A single tryptophan, set in a helical stretch just past a histidine-rich motif, marks the site studied here. The target was a metallo-beta-lactamase domain-containing protein from Pseudomonadota, possibly just one domain of it, and the binder was a 64-residue minibinder with four strands.

Target: MDTVLCTHLHVDHVGWNTRWQEGRWVPTFTNARYLFARTEWNHWSALAEARRAAQPDAGPMDDVLGDSVQPIVDAGLADLVDMDHRLPPEVWLEPTPGHTPGHVSVRIQSGGQQAVITGDLMHHPIQCSEPDRIVKFDSDGEQARLTRRNFLACCAGDRRLVLGTHFAHPTAGHVVPAGEVWRFEVL

Starting binder: QTLYRIEVPGNYDYDYDDNGKHVTYHRFLGIDFERNPIHISVMRKDIETQEVEELESFEEPLVR

Predicted starting complex, target first:
């Protein structure tokens, strides 16, 4: 059985959870559990409810939640978890909010090895050198900035392997100090 | 046997096969805790054929 972990619920991170079949969205991985941060789910669900309440006469509207997440929930395959949820024995979620309110990164540790999957707290290795650059798609730009700086400092401190989710083929490497900021050193 | 499938960013992975045909892939990370050292793989799944391919893997120890 697979476990599917979502760092957050933007369309580009959940779109393959479901596929179009015979006029409806169905789960892509039927023998899997899908873990979504409860804070992230609550955020997007509340927005969807507010949207429907504001436009009660509008028909059903396509949206990321309705197309790519709700069908998983309806199929009974979803687990809503805390942002610091631990998957035995060596995987846990870490709160890295700002890009979205419930954004998590995925921490991995085994046998003295550590790794982290960034999600969208960082989109390009240049942000190691420009950690304060405003990103248009962040829900909370200031929180995202603080989250990113803390993340980079921690990664440089313990030298964990970093897998950049949006890097072309998730590029693996290390965050290293570079004066007052950092740089990404590719493997 | 537990394999964690982590949804790597919904960036579509686009490539051309040996015949120049444009192909769309779903890209994800697989984690295998049964291995020592732990095995992390970048995987891609052909959307049409459902075939899965390992693109690269990471087993290198980190500084303790």

All structures and outcomes came from computation, and none was measured in the laboratory. Each variant was made from the working design, the best so far, and compared with it. Residues belong to the binder unless marked as the target's. The starting binder had no reliably predicted placement on the target.

## Variant 1: positions 26 and 58

His26 to Pro in strand 2, with Phe58 to His in strand 4, underperformed in silico. Neither design docked convincingly, so contacts offered no explanation. Proline lacks a backbone NH and may have disturbed its strand.

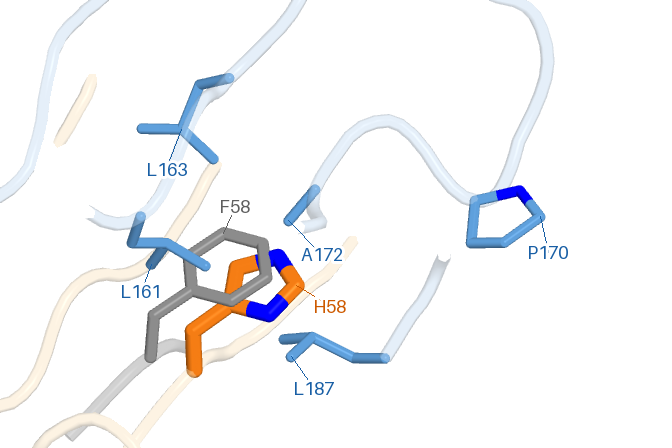
Phe58 to His near the target's Leu161, Leu163 and Leu187, with the old side chain gray, the new one orange and target residues blue. These views use one predicted model apiece and draw its polar contacts as dashes; the text follows the consensus of the predictions, so the two can differ.

## Variant 2: positions 29 and 55

Leu29 to Lys in strand 2 and Leu55 to Ala in strand 4 gave a predicted loss. The placement remained uncertain, although giving up two leucines may have cost useful hydrophobic surface.

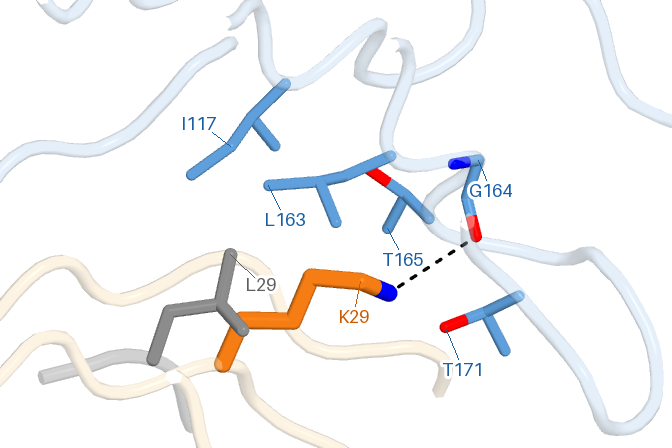
Leu29 to Lys near the target's Ile117 and Leu163.

## Variant 3: positions 27 and 37

Arg27 to Gln in strand 2 and Pro37 to Val in a loop made no appreciable predicted difference. Removing a charge and a rigid proline left the binder unplaced.

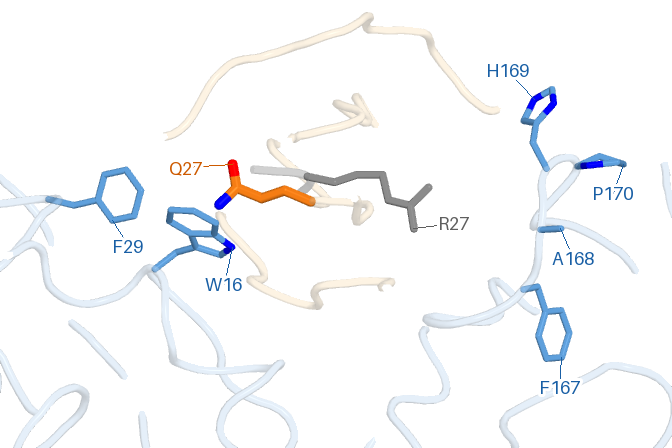
Arg27 to Gln near the target's Trp16, Phe167 and His169.

## Variant 4: positions 4, 27, 40 and 64

Tyr4 to Asn, Arg27 to Leu, Ile40 to Phe and Arg64 to Leu together matched the working design in silico. These changes, in strands 2 and 3 and both tails, produced no dependable interface.

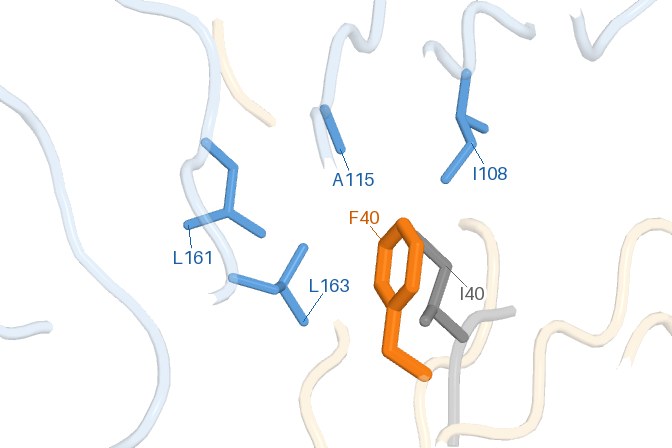
Ile40 to Phe near the target's Ile108 and Leu163.

## Variant 5: positions 4, 11, 29 and 33

With Tyr4 to Phe, Asn11 to Tyr, Leu29 to Gly and Phe33 to Trp, the binder was less likely to bind, by the model. There were no trustworthy contacts to compare, though flexible glycine may have weakened strand 2.

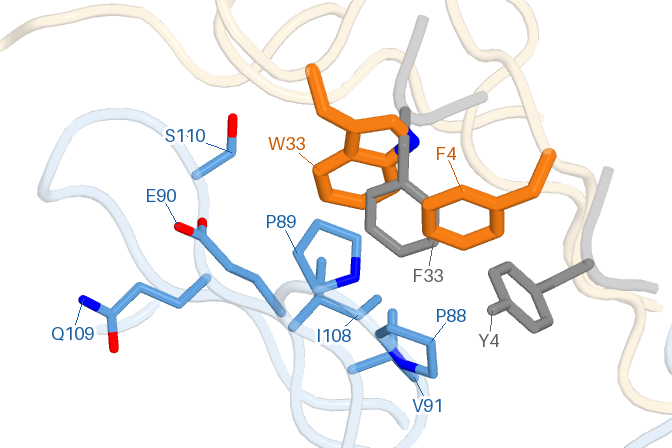
Phe33 to Trp and Tyr4 to Phe, with the target's Pro88, Glu90 and Val91.

## Variant 6: positions 58 and 64

Phe58 to Tyr and Arg64 to Met left the prediction essentially unchanged. An added hydroxyl on strand 4 and a neutral final side chain did not settle the placement.

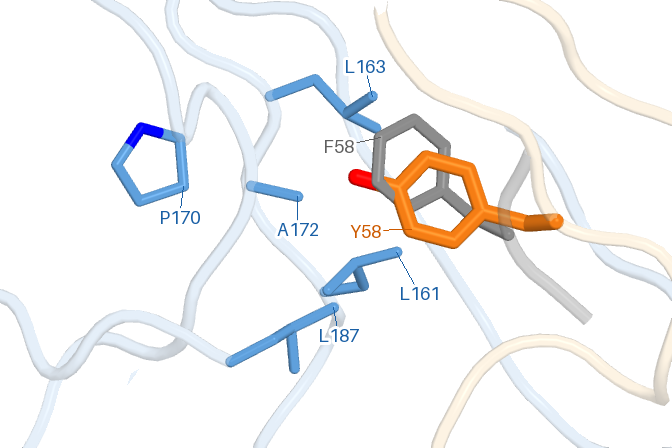
Phe58 to Tyr near the target's Leu161, Leu163 and Leu187.

## Variant 7: positions 27 and 60

Arg27 to Ser and Glu60 to Ile brought a large predicted gain, and this became the working design. A credible complex now emerged. Ile60, in strand 4, rested against the target's Ser110 and Gln113, while Ser27 made no consistent contact. Isoleucine favors strands and is easier to bury than glutamate, which may have helped, but the mutations were not tested separately.

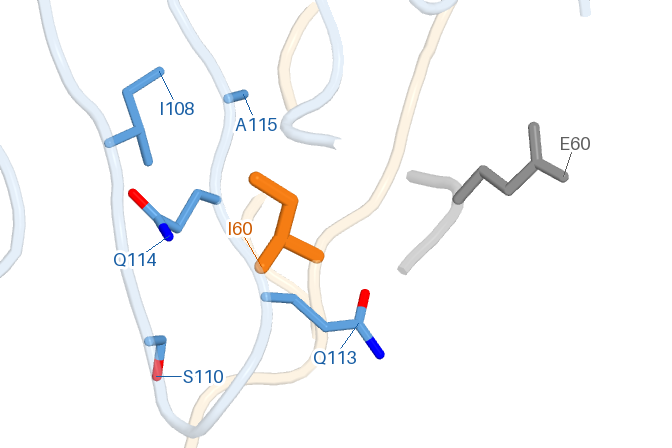
Glu60 to Ile by the target's Ile108, Ser110 and Gln113, with the old binder superimposed on the new pose.

## Variant 8: positions 7 and 26

Glu7 to Met plus His26 to Tyr outperformed the working design in silico, and both were carried forward. In strand 1, Glu7 had made no lasting contact. Met7 lay against the target's Met1 and Phe29 and formed backbone hydrogen bonds with its Thr3 and Leu5, suggesting that a nonpolar side chain helped the strands pair. Tyr26 met the target's Trp16, as histidine had, and may also have contributed.

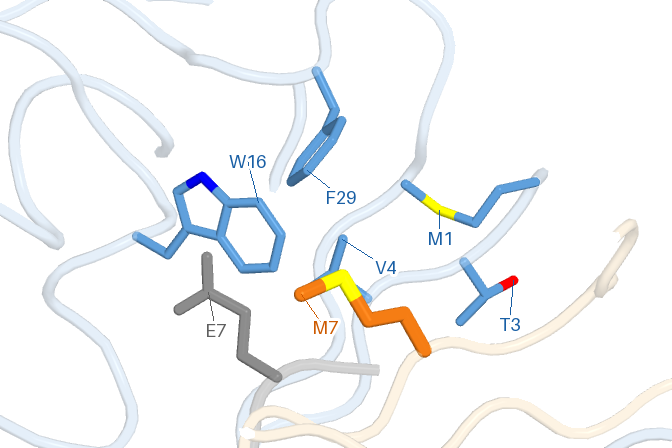
Glu7 to Met by the target's Met1, Thr3 and Phe29, with the old binder superimposed on the new pose.

## Variant 9: positions 31 and 38

Ile31 to His and Ile38 to Val produced a predicted loss. Ile31, in strand 2, had covered the target's Val91 and Ile108, but the more polar histidine found no stable partner. In strand 3, Ile38 had touched the target's Glu90, whereas Val38 only grazed its Ile108 and Ser110. Leu29 also lost its packing, so hydrophobic coverage probably suffered broadly.

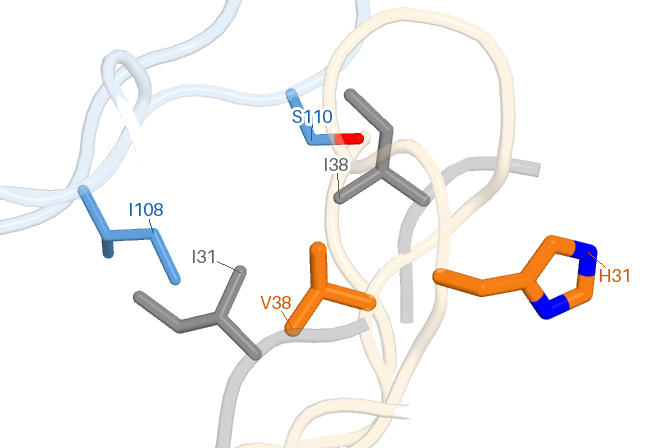
Ile31 to His and Ile38 to Val with the target's Ile108 and Ser110, the old binder overlaid on the new pose.

## Variant 10: positions 8, 28, 31 and 56

Val8 to Thr, Phe28 to Met, Ile31 to Trp and Glu56 to Ser underperformed badly in silico. The binder shifted. Val8 had nestled among the target's Leu5, Val106 and Ile117, but polar Thr8 met its Thr165 instead. Position 28 moved from the target's Trp16 to its Val91 and Ile108, which Trp31 no longer reached. Ser56 lost glutamate's hydrogen bonds to the target's His169 and Thr171. No single mutation could be blamed.

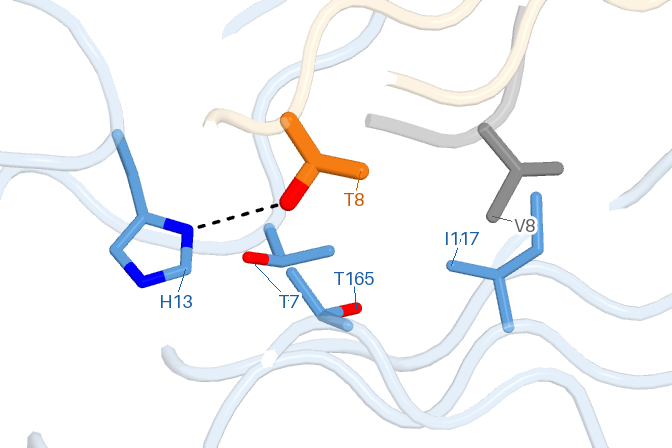
Val8 to Thr with the target's Thr7, Ile117 and Thr165, the old binder overlaid on the new pose.

## Variant 11: positions 5 and 56

After Arg5 to Lys and Glu56 to Arg, the binder was about as likely to bind, by the model. Lys5 kept strand 1's backbone bonds to the target's Asp2 and Thr3 but dropped the salt bridge to Asp2. Arg56, in strand 4, traded glutamate's contacts for a hydrogen bond to the backbone of the target's Leu187. Neither original side chain appeared essential.

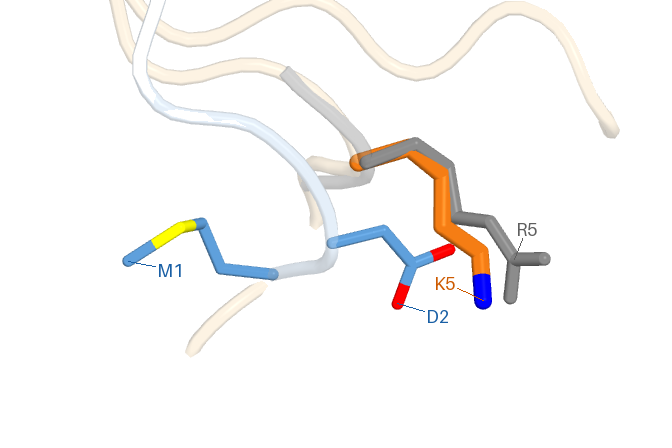
Arg5 to Lys beside the target's Met1 and Asp2.

## Variant 12: positions 7 and 45

Met7 to Phe with Lys45 to Met underperformed in silico. Phe7 retained the backbone pairing but left the target's Met1 and Phe29 for its Asp2, perhaps because a rigid ring fitted less well than a flexible chain. Met45, in strand 3, touched the target's Trp16 just as lysine had.

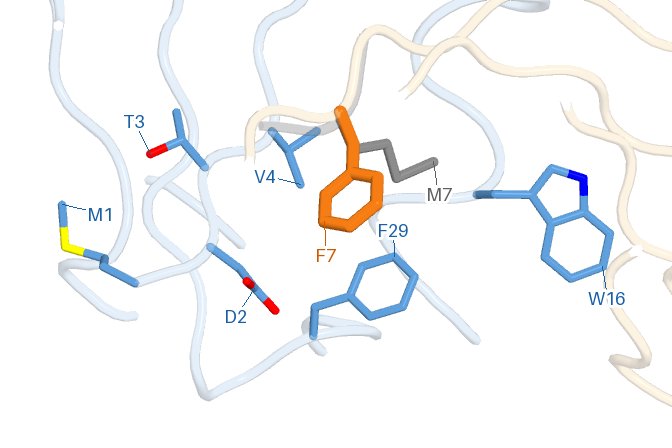
Met7 to Phe near the target's Met1, Asp2 and Phe29.

## Variant 13: positions 4, 5, 55 and 60

A predicted loss followed Tyr4 to Phe, Arg5 to Lys, Leu55 to Met and Ile60 to Leu. Phe4 swapped packing against the target's Met1 for a backbone bond, Lys5 kept the salt bridge this time, and position 55 still only brushed the target's His169. Leu60 held the target's Gln113 and Gln114 but lost its Ile108 and Ser110, hinting that isoleucine's branching fitted better.

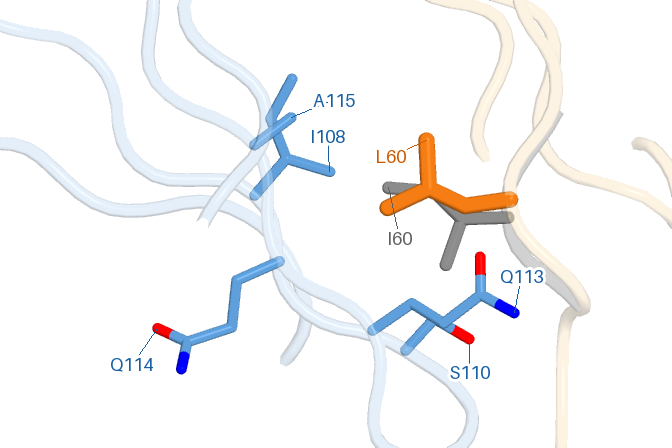
Ile60 to Leu near the target's Ile108, Ser110 and Gln113.

## Variant 14: positions 4, 7, 26 and 41

Tyr4 to Phe, Met7 to Ala, Tyr26 to Pro and Ser41 to Gln made the binder far less likely to bind, by the model. Phe4 slipped off the target's Met1, and short Ala7 no longer reached its Phe29. Pro26 still touched the target's Trp16 but may have strained strand 2. Position 41 stayed out of contact.

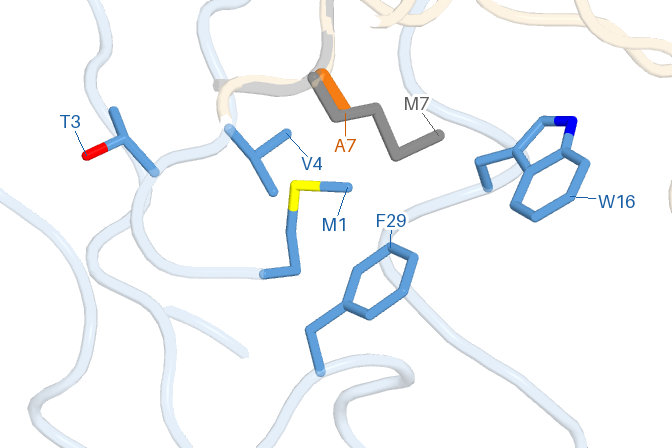
Met7 to Ala near the target's Met1, Val4 and Phe29.

## Variant 15: positions 5 and 40

Arg5 to Tyr and Ile40 to Phe led to a large predicted loss. Tyr5 abandoned the target's Asp2 and took up the contacts characteristic of Met7, suggesting that strand 1 had slid out of register. Phe40 reached the target's Leu163 as well as its Ile108, while Ile31 lost hold of the latter.

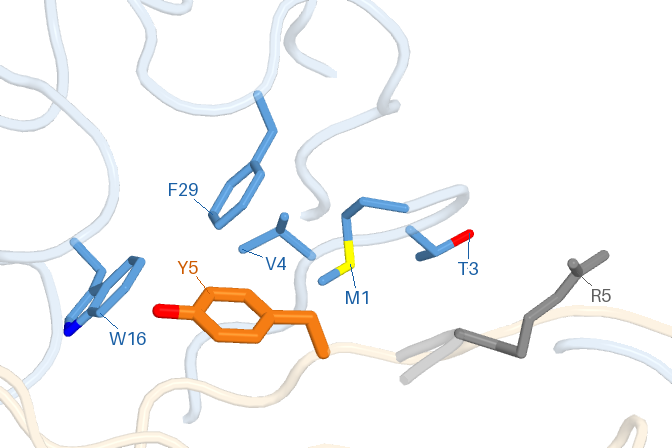
Arg5 to Tyr by the target's Met1, Thr3 and Phe29, with the old binder superimposed on the new pose.

## Variant 16: positions 29 and 39

Leu29 to Thr and His39 to Leu came out level in silico. The smaller Thr29 kept the target's Ile117 but not its Leu163, apparently a tolerable sacrifice. Position 39, in strand 3, had no regular partner before or after.

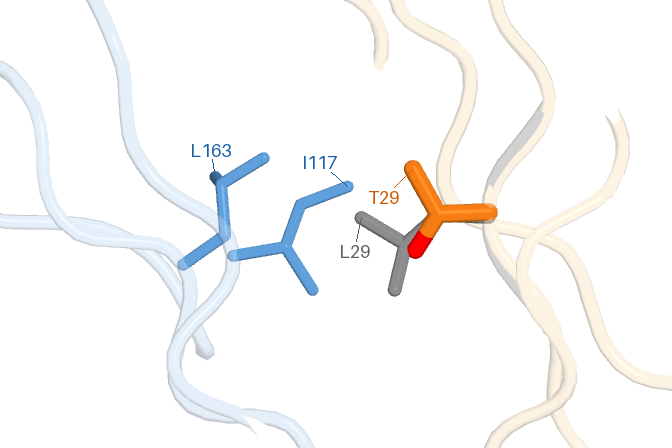
Leu29 to Thr beside the target's Ile117 and Leu163.

## Variant 17: positions 5 and 56

Arg5 to Met with Glu56 to Arg fell far behind in silico. The binder moved, and Met5 left the target's Asp2 and Thr3 for the hydrophobic patch previously held by Val8. Arg56 merely skimmed the target's Leu187. Variant 11 differed only in having lysine at position 5, which implicated the methionine. Like tyrosine, it probably drew the strand into a competing alignment.

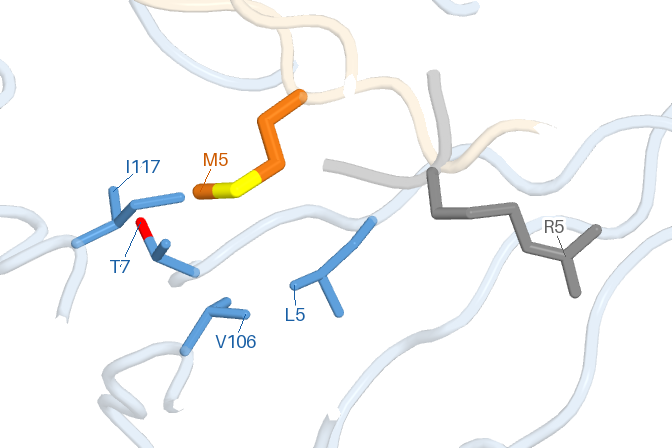
Arg5 to Met by the target's Leu5, Val106 and Ile117, with the old binder superimposed on the new pose.

## Variant 18: positions 11, 12, 29 and 58

Asn11 to Pro, Tyr12 to Thr, Leu29 to Thr and Phe58 to Tyr yielded a predicted gain, and all were kept. In strand 1, Pro11 gave up a hydrogen bond to the target's His166 but packed against that residue and its Asp12 and Thr165. Thr12 replaced tyrosine's packing on the target's Val11 and Asp12 with a backbone bond to Asp12. Thr29 again lost the target's Leu163, and Tyr58 preserved phenylalanine's contacts. A closer fit at positions 11 and 12 was a plausible cause, though not an isolated one.

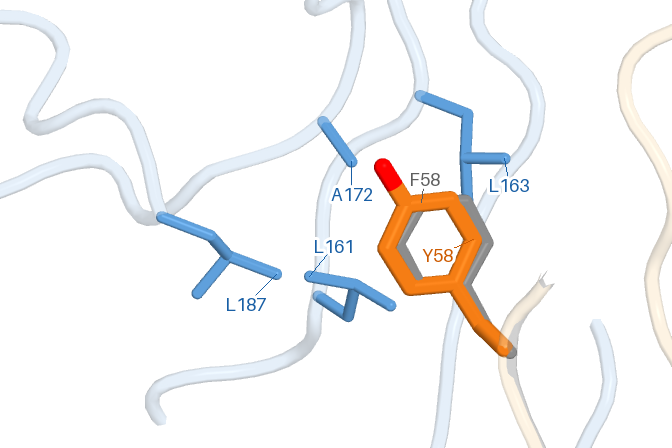
Phe58 to Tyr among the target's Leu161, Leu163, Ala172 and Leu187.

## What the predictions favor

Variant 18 was the best overall, far outperforming the start in silico with a confidently modelled interface.

Final binder: QTLYRIMVPGPTDYDYDDNGKHVTYYSFTGIDFERNPIHISVMRKDIETQEVEELESYEIPLVR

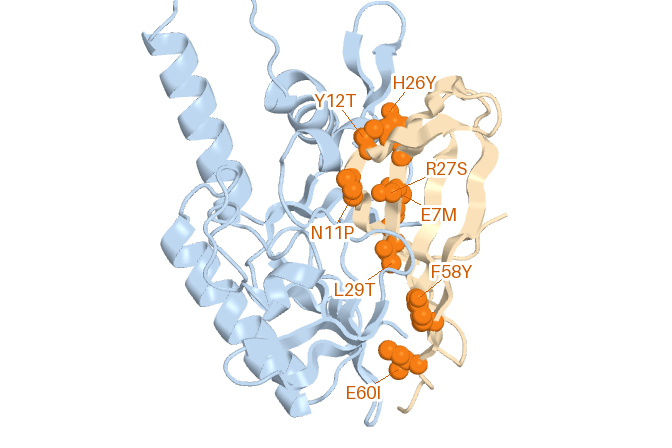
The final complex, with the target pale blue, the binder pale orange and side chains that differ from the start as orange spheres.

The predictions favored pairing strand 1 with the target's N-terminal strand. That arrangement suited Arg or Lys at position 5 beside the target's Asp2, flexible Met at 7 against its Met1 and Phe29, and Val at 8 against its Leu5, Val106 and Ile117. Pro11 and Thr12 extended the interface to the target's Asp12.

Across the sheet, the preferred design placed aromatic rings at 26 and 28 on the target's Trp16, isoleucines at 31, 40 and 60 around its Ile108, and an aromatic ring at 58 among its Leu161, Leu163 and Leu187. Position 29 accepted Leu or Thr, and 56 tolerated Glu or Arg.

The clearest thing to avoid was a hydrophobic residue at position 5. Ala or Phe at 7, Thr at 8, Pro at 26, Lys or Gly at 29, His or Trp at 31 and Leu at 60 also accompanied predicted losses, though always alongside other mutations.